Researcher: The target is the ethyl tert-butyl ether degradation protein EthD, from Mycobacteriales: MFKAVALLARKSELTRGQFIEHYETIHVPLILRSFPQIKEYRRNFVDLTDSVRAPGVADPIFDVITEMWFEDRAGYEAMLAAHADPAIGGPVAADANLFLDMSKTLQFVVDEFTTTSELPNA

The starting minibinder is: QKSPEERERIRNRIKFFYGMELFGQIAYLKKQNGGDADPDEIAAVRERMEKEFEEELEKALAQ

Predicted structure:
């Protein structure tokens, strides 16, 4: 599997609750219809209540960590290219501009490592 | 020198950004005008964004 991560910020006029509701009820269905290359799609909304951080560390500028999995890099590249197609990218960009601060958008590929633990037989 | 595959990846990332910005700006123009936009304003946005895209692409490929 190939993985990308997006760090996204809400528009300043939205509450966290309004942001989550728009993302989950409107944007998610649109993204899944628009990009069948996405094989798994997770949104991790930041909750800073009782956060652990070093003294003086500022709040993150993003409100959600979005994770996307693809069969391979070609699937990810196809999704990126589809954003430039007016029929696919137009509705996606229009919706994104309702709830995201696009000036704070950052998306990147990660090398995902997982630990598979098989307990030895006793 | 960059391989053809690396050049295509660089182009797609820059195009992704400018494509999103372009369609966002067109959506904004339509919203201001009650659901439709002046073709001359759309053409101006497209021309500006294409110029910016090509400039950014040239910079990225020269690195």
């Amino acid at each position: 599997m190939f993985k990308a991560v997006a760090l996204l910020a809400r528009k300043s006029e939205l509450t966290r609750g309004q942001f989550i509701e728009h993302y989950e009820t409107i944007h998610v269905p649109l993204i899944l219809r628009s990009f069948p290359q996405i094989k798994e799609y997770r949104r991790n909304f930041v909750d800073l209540t009782d956060s652990v951080r070093a003294p003086g560390v500022a709040d993150p500028i993003f409100d959600v960590i979005t994770e996307m999995w693809f069969e391979d890099r070609a699937g990810y590249e196809a999704m990126l290219a589809a954003h430039a197609d007016p029929a696919i990218g137009g509705p996606v960009a229009a919706d994104a501009n309702l709830f995201l601060d696009m000036s704070k958008t950052l998306q990147f590929v990660v090398d995902e490592f997982t630990t598979t633990s098989e307990l030895p037989n006793a | 020198q960059k391989s053809p595959e690396e050049r295509e990846r660089i182009r797609n990332r820059i195009k992704f950004f400018y494509g999103m910005e372009l369609f966002g700006q067109i959506a904004y123009l339509k919203k201001q005008n009650g659901g439709d936009a002046d073709p001359d304003e759309i053409a101006a946005v497209r021309e500006r964004m294409e110029k910016e895209f090509e400039e950014e692409l040239e910079k990225a490929l020269a690195q």

Modeller: All structures and effects on binding discussed here are computed predictions, not measurements.

Researcher: The first step is p.Phe23Met, in the binder's first helix. What happens?

Modeller: Predicted binding is about the same. The starting design has no reliable placement on the target. Met23 is modelled against the target's Ala93 and Ala94, but this brings no clear advantage, so the start remains the running best.

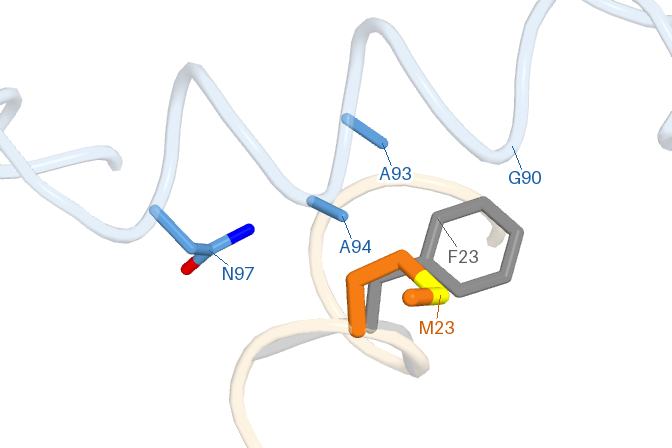
p.Phe23Met near target Gly90, Ala93, Ala94 and Asn97, with the old binder laid onto the new pose (old side chain gray, new orange, target blue). These views use one predicted model apiece and draw its polar contacts as dashes; the discussion ignores those that don't recur across predictions.

Researcher: And p.Phe23Tyr?

Modeller: The calculation is again essentially indifferent. Tyrosine adds a hydroxyl to the ring, but the binder's placement stays uncertain, so there are no dependable contacts to compare. Phe23 stays.

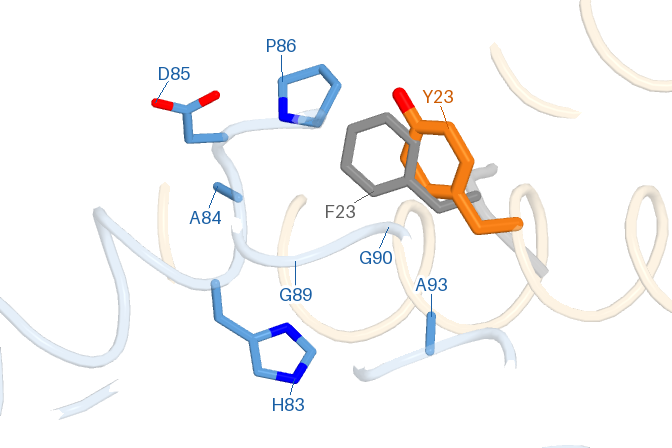
p.Phe23Tyr with target His83 to Pro86, Gly89, Gly90 and Ala93.

Researcher: What about p.Glu8Gln, earlier in that helix?

Modeller: Predicted binding is far stronger, and this becomes the running best. The binder now has a credible pose, with its first helix against the target. Gln8 itself makes no consistent contact, so the contacts don't explain the gain. Removing a negative charge may act indirectly, on the helix or on the binder's overall charge.

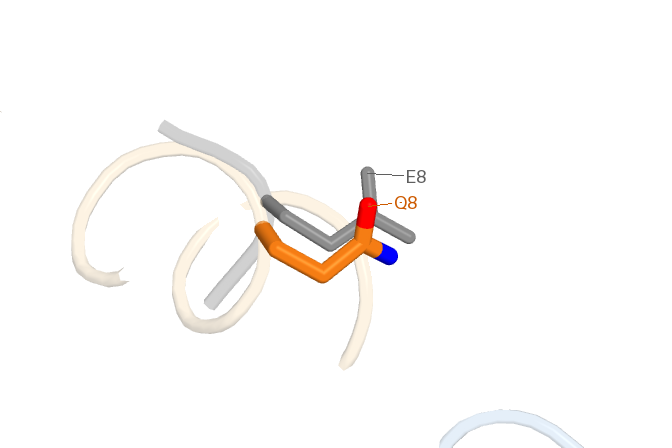
p.Glu8Gln, with no target residue close enough to be drawn.

Researcher: With Gln8 in place, what does p.Arg9Met do?

Modeller: It is expected to hurt badly, and Arg9 is kept. Arg9 lies against the target's Arg73 and Glu77. Methionine touches both and removes the closeness of like charges with Arg73, which might sound useful. Meanwhile, binder Asn12 gains contact with Glu77 and binder Met20 loses target Val92. Perhaps a positive charge near Glu77 is worth more than the repulsion from Arg73 costs.

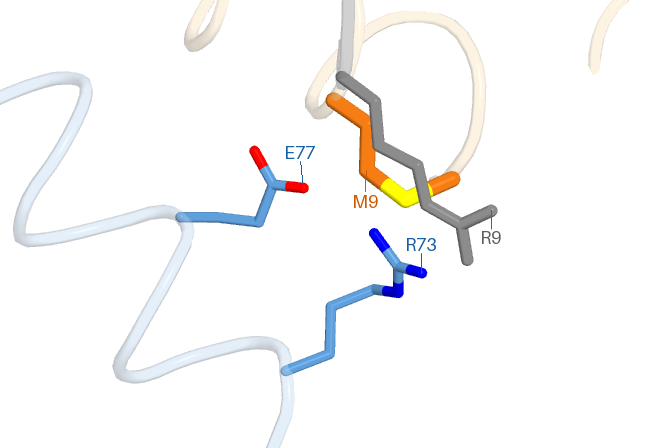
p.Arg9Met beside target Arg73 and Glu77.

Researcher: Suppose p.Arg9Asn, p.Gly19Leu and p.Gly24Leu come together.

Modeller: The calculation strongly disfavors them, and they are dropped. The binder no longer has a trustworthy pose. In the running best, Gly19 skims the target's His83, Ala84 and Ala93, while Gly24 skims Ala93 and Asn97. Leucines could crowd those close approaches, and asparagine lacks arginine's reach and charge, but the blame can't be divided.

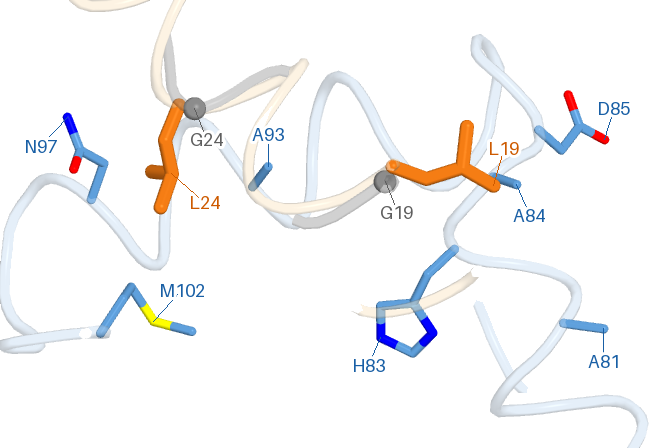
p.Gly19Leu and p.Gly24Leu, with the variant laid onto the earlier design's pose, near target His83, Ala84, Ala93 and Asn97.

Researcher: How do p.Arg13His, p.Lys15Leu and p.Phe23Trp fare?

Modeller: Predicted binding is weaker, so none is kept. His13 still touches target Leu80, but trades arginine's salt bridge with Glu77 for a hydrogen bond. Leu15 meets Ala81 and Ala84 just as lysine does. Phe23 rests on the target's Ala84, Asp85, Pro86, Gly89 and Gly90; tryptophan keeps the proline and glycines, and hydrogen-bonds to the backbone of His83 and Ala84. Either the lost salt bridge or the bulkier ring could matter, though neither is isolated.

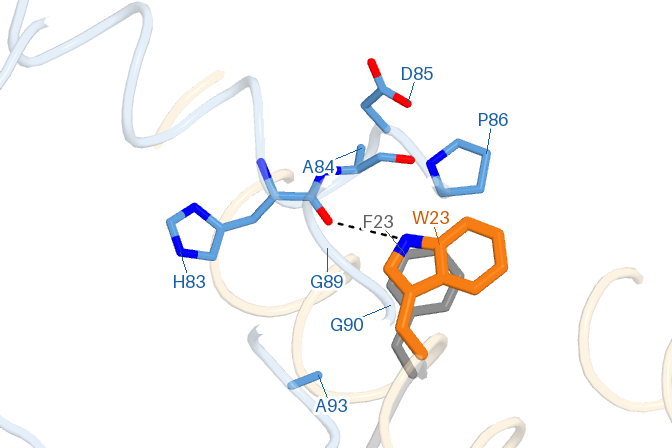
p.Phe23Trp with target His83 to Pro86, Gly89, Gly90 and Ala93.

Researcher: What about p.Phe23Ala alone?

Modeller: That is predicted to weaken binding greatly and is set aside. The model can no longer place the binder with confidence. The target's Gly89 and Gly90 have no side chains, so they plausibly leave a shallow surface beside Pro86 that a flat ring covers and a methyl group cannot.

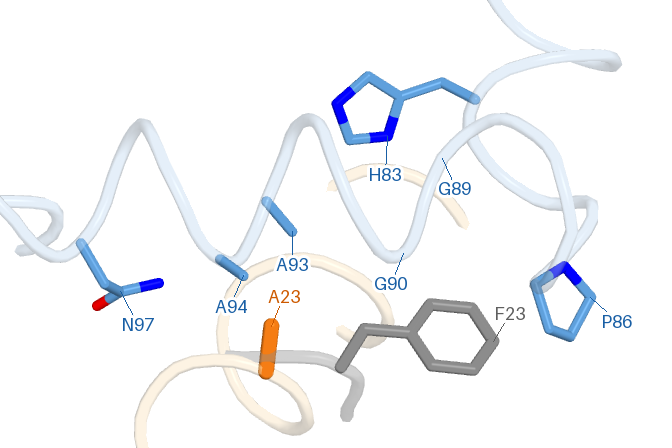
p.Phe23Ala near target His83, Pro86, Gly89, Gly90 and Ala93.

Researcher: Take p.Arg9Ser, p.Phe23Leu and p.Ala27Ile as one step.

Modeller: Predicted binding is much weaker, and the running best stands. Again no dependable pose emerges. Serine gives up Arg9's reach toward Arg73 and Glu77, leucine removes the ring by Pro86, and isoleucine adds bulk where Ala27 meets target Ala94. Any of these could contribute.

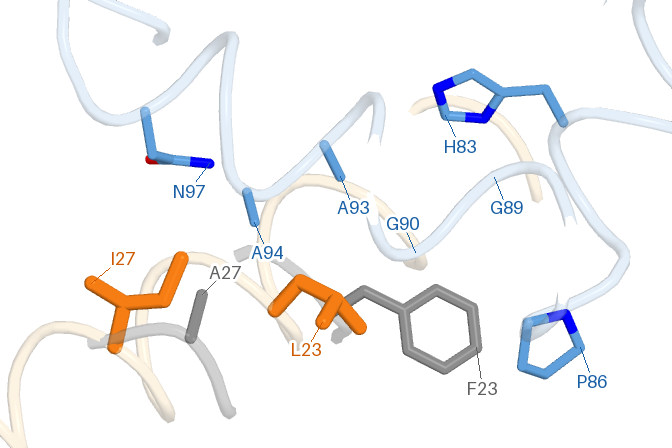
p.Phe23Leu and p.Ala27Ile near target Pro86, Gly89, Gly90, Ala93, Ala94 and Asn97.

Researcher: And p.Gly19Ser?

Modeller: This replacement is favored by the calculation and joins Gln8 in the running best. Ser19 only brushes target His83 and Ala84, without glycine's faint contact with Ala93, and the binder's Asn12 and Lys15 lose contact with Ala81. The contacts therefore don't account for the gain. Serine may steady the helix, being less flexible than glycine while still small.

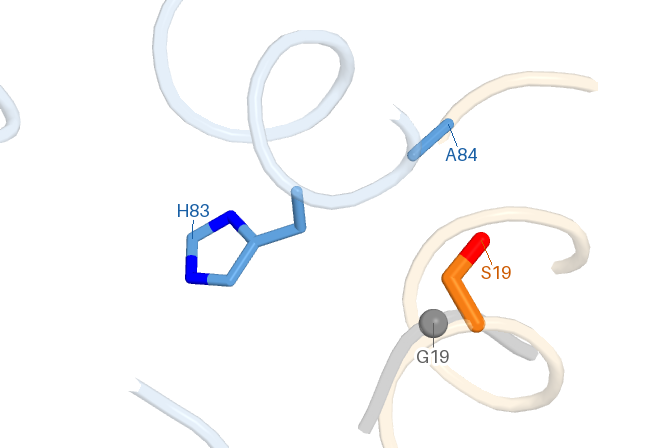
p.Gly19Ser beside target His83 and Ala84.

Researcher: On that design, what does p.Phe23Ile give?

Modeller: Much weaker predicted binding, so Phe23 stays. The pose becomes uncertain, as with alanine. Isoleucine is hydrophobic, but branched rather than flat, which suggests that the patch around target Pro86, Gly89 and Gly90 needs the right shape as well as a nonpolar partner.

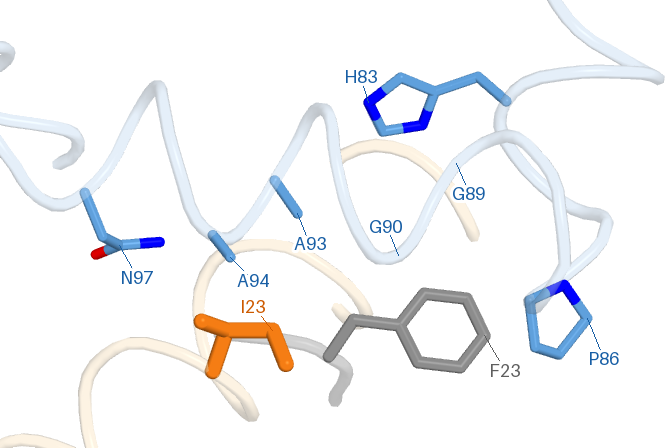
p.Phe23Ile near target His83, Pro86, Gly89, Gly90 and Ala93.

Researcher: How about p.Phe16Pro?

Modeller: It is heavily disfavored and isn't carried forward. Phe16 lies against the target's Leu80 and His83, and with proline the binder has no reliable placement. Proline removes that ring and cannot donate the backbone hydrogen bond a helix needs, so it probably damages both the contact and the helix presenting it.

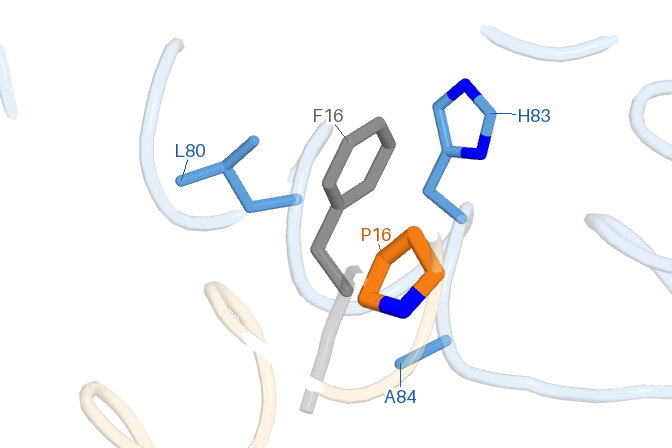
p.Phe16Pro near target Leu80, His83 and Ala84.

Researcher: What does p.Met20Ile do?

Modeller: It is expected to hurt, and methionine is retained. Met20 reaches the target's His83, Val92 and Ala93. Isoleucine keeps His83 and picks up Met102, but loses Val92 and Ala93, while binder Ser19 settles closer against His83. A long, flexible side chain seems to fit this hydrophobic spot better than a short, branched one.

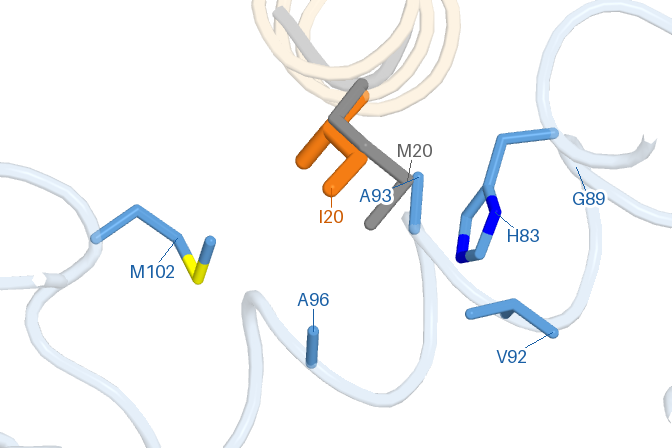
p.Met20Ile among target His83, Gly89, Val92, Ala93, Ala96 and Met102.

Researcher: Consider p.Met20Gln, p.Phe23Gln and p.Gly24Asn together.

Modeller: They are predicted to weaken binding sharply and are discarded. Gln20 hydrogen-bonds to the backbone of target Ala93 and touches Met102, but leaves His83 and Val92. Gln23 shifts from the Pro86 patch to Ala93 and Ala94, and Asn24 only grazes Asn97. Elsewhere, binder Arg13 gains a salt bridge with Glu77, while Asn12 loses its hydrogen bond there and Ala27 loses Ala94. Taken together, polar amides appear to be poor substitutes on this largely nonpolar surface.

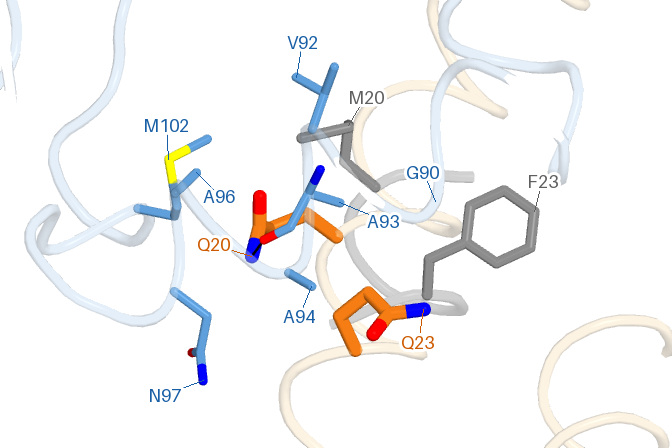
p.Phe23Gln and p.Met20Gln near target Gly90, Val92, Ala93, Ala94 and Met102.

Researcher: And the combination of p.Arg9Phe, p.Phe16Trp and p.Ser19Ala?

Modeller: Predicted binding is far weaker, leaving the running best unchanged. The contacts look respectable: Phe9 stays against target Arg73 and Glu77, Trp16 keeps Leu80 and His83 and adds a hydrogen bond to His83, and Ala19 rests on Ala84. Binder Arg13 gains the Glu77 salt bridge, though Phe23 loses Asp85. These shifts don't readily explain so large a drop. Losing Arg9 is a suspect, since p.Arg9Met alone is strongly disfavored, but this step can't confirm it.

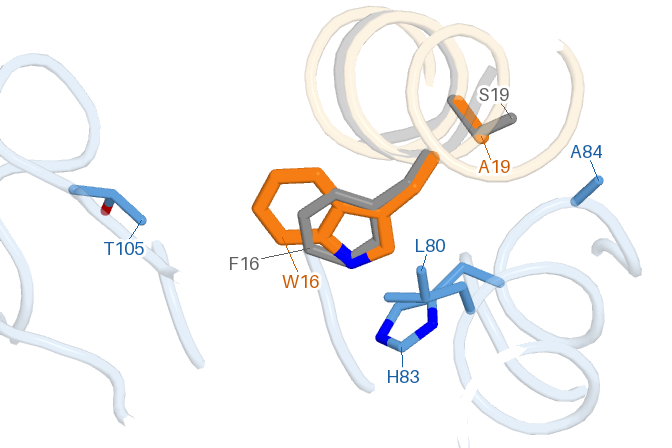
p.Phe16Trp and p.Ser19Ala with target Leu80, His83, Ala84 and Thr105.

Researcher: What does p.Phe23Tyr do now that Gln8 and Ser19 are present?

Modeller: Here it is disfavored, so phenylalanine remains. Tyr23 keeps the target's Ala84, Pro86, Gly89 and Gly90 and hydrogen-bonds to the Ala84 backbone, but loses Asp85. Binder Arg13 again pairs with Glu77. The new bond may not repay the cost of taking a hydroxyl out of water. The earlier neutral result probably reflects a design with no settled pose to disturb.

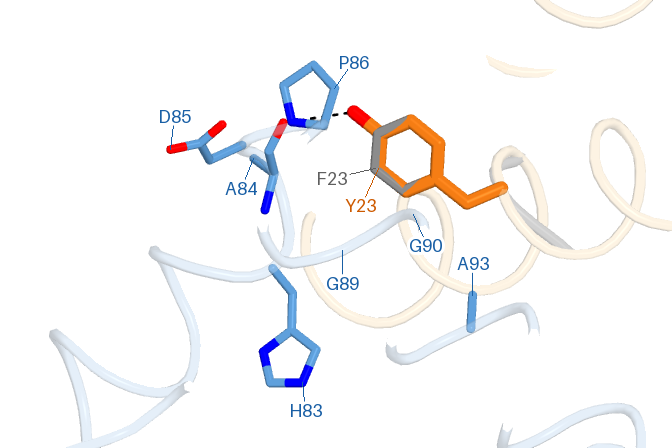
p.Phe23Tyr with target His83 to Pro86, Gly89, Gly90 and Ala93.

Researcher: What about p.Gly24Ala, p.Tyr28Glu and p.Val45Leu?

Modeller: Together they are predicted to strengthen binding, and all three enter the running best. Ala24 sits against target Asn97, which glycine merely skims, and alanine generally suits a helix better. Glu28 hydrogen-bonds to Asn97, whereas tyrosine makes no lasting contact. Position 45, in the binder's second helix, has no regular target contact with either residue. Binder Arg13 also gains the Glu77 salt bridge, and Ser19 rests on Ala84. Better engagement of Asn97 is a plausible reason, but no single replacement can take the credit.

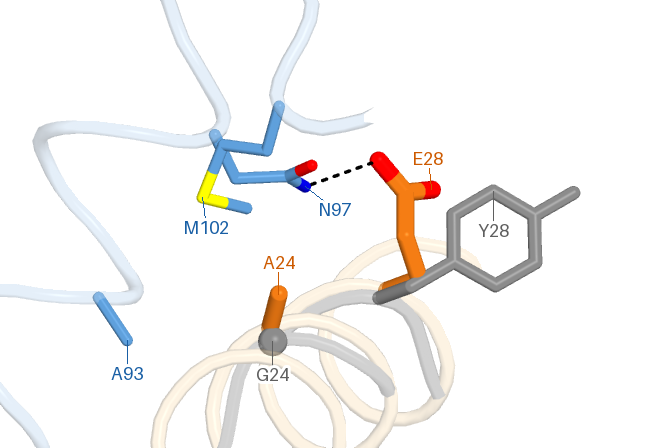
p.Gly24Ala and p.Tyr28Glu near target Ala93, Asn97 and Met102.

Researcher: Which design is best overall?

Modeller: That one, carrying p.Glu8Gln, p.Gly19Ser, p.Gly24Ala, p.Tyr28Glu and p.Val45Leu. Its predicted binding is far stronger than the start's, and its interface is modelled with confidence. Its sequence is: QKSPEERQRIRNRIKFFYSMELFAQIAELKKQNGGDADPDEIAALRERMEKEFEEELEKALAQ

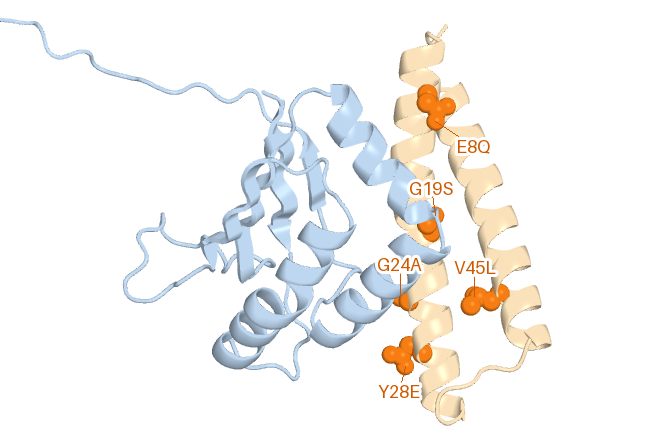
The whole final complex, with the target pale blue, the binder pale orange and the side chains that differ from the start as orange spheres.

Researcher: So what does this target want from a binder?

Modeller: The predictions favor one helix laid along the target's surface from Arg73 to Asn97. At its polar end, they favor the binder's Arg9, Asn12 and Arg13 around target Glu77, despite nearby Arg73. In the middle, they favor Phe16 against Leu80 and His83, flexible Met20 against His83, Val92 and Ala93, and Phe23's plain, flat ring over Pro86, Gly89 and Gly90.

Small residues appear to suit the close approaches: binder Ser19 by target Ala84, Ala24 by Asn97 and Ala27 by Ala94, with Glu28 offering Asn97 a hydrogen bond. Only the serine's benefit is isolated. Glutamine is also strongly preferred to glutamate at binder position 8, though it makes no steady contact.

The calculations argue against removing Arg9, putting proline at 16, branching at 20, or exchanging Phe23 once the pose is established. Bulky residues at 19, 24 and 27 are suspect, but appear only in combinations. An extra hydrogen bond or salt bridge is no guarantee of stronger predicted binding, since both also turn up in disfavored designs.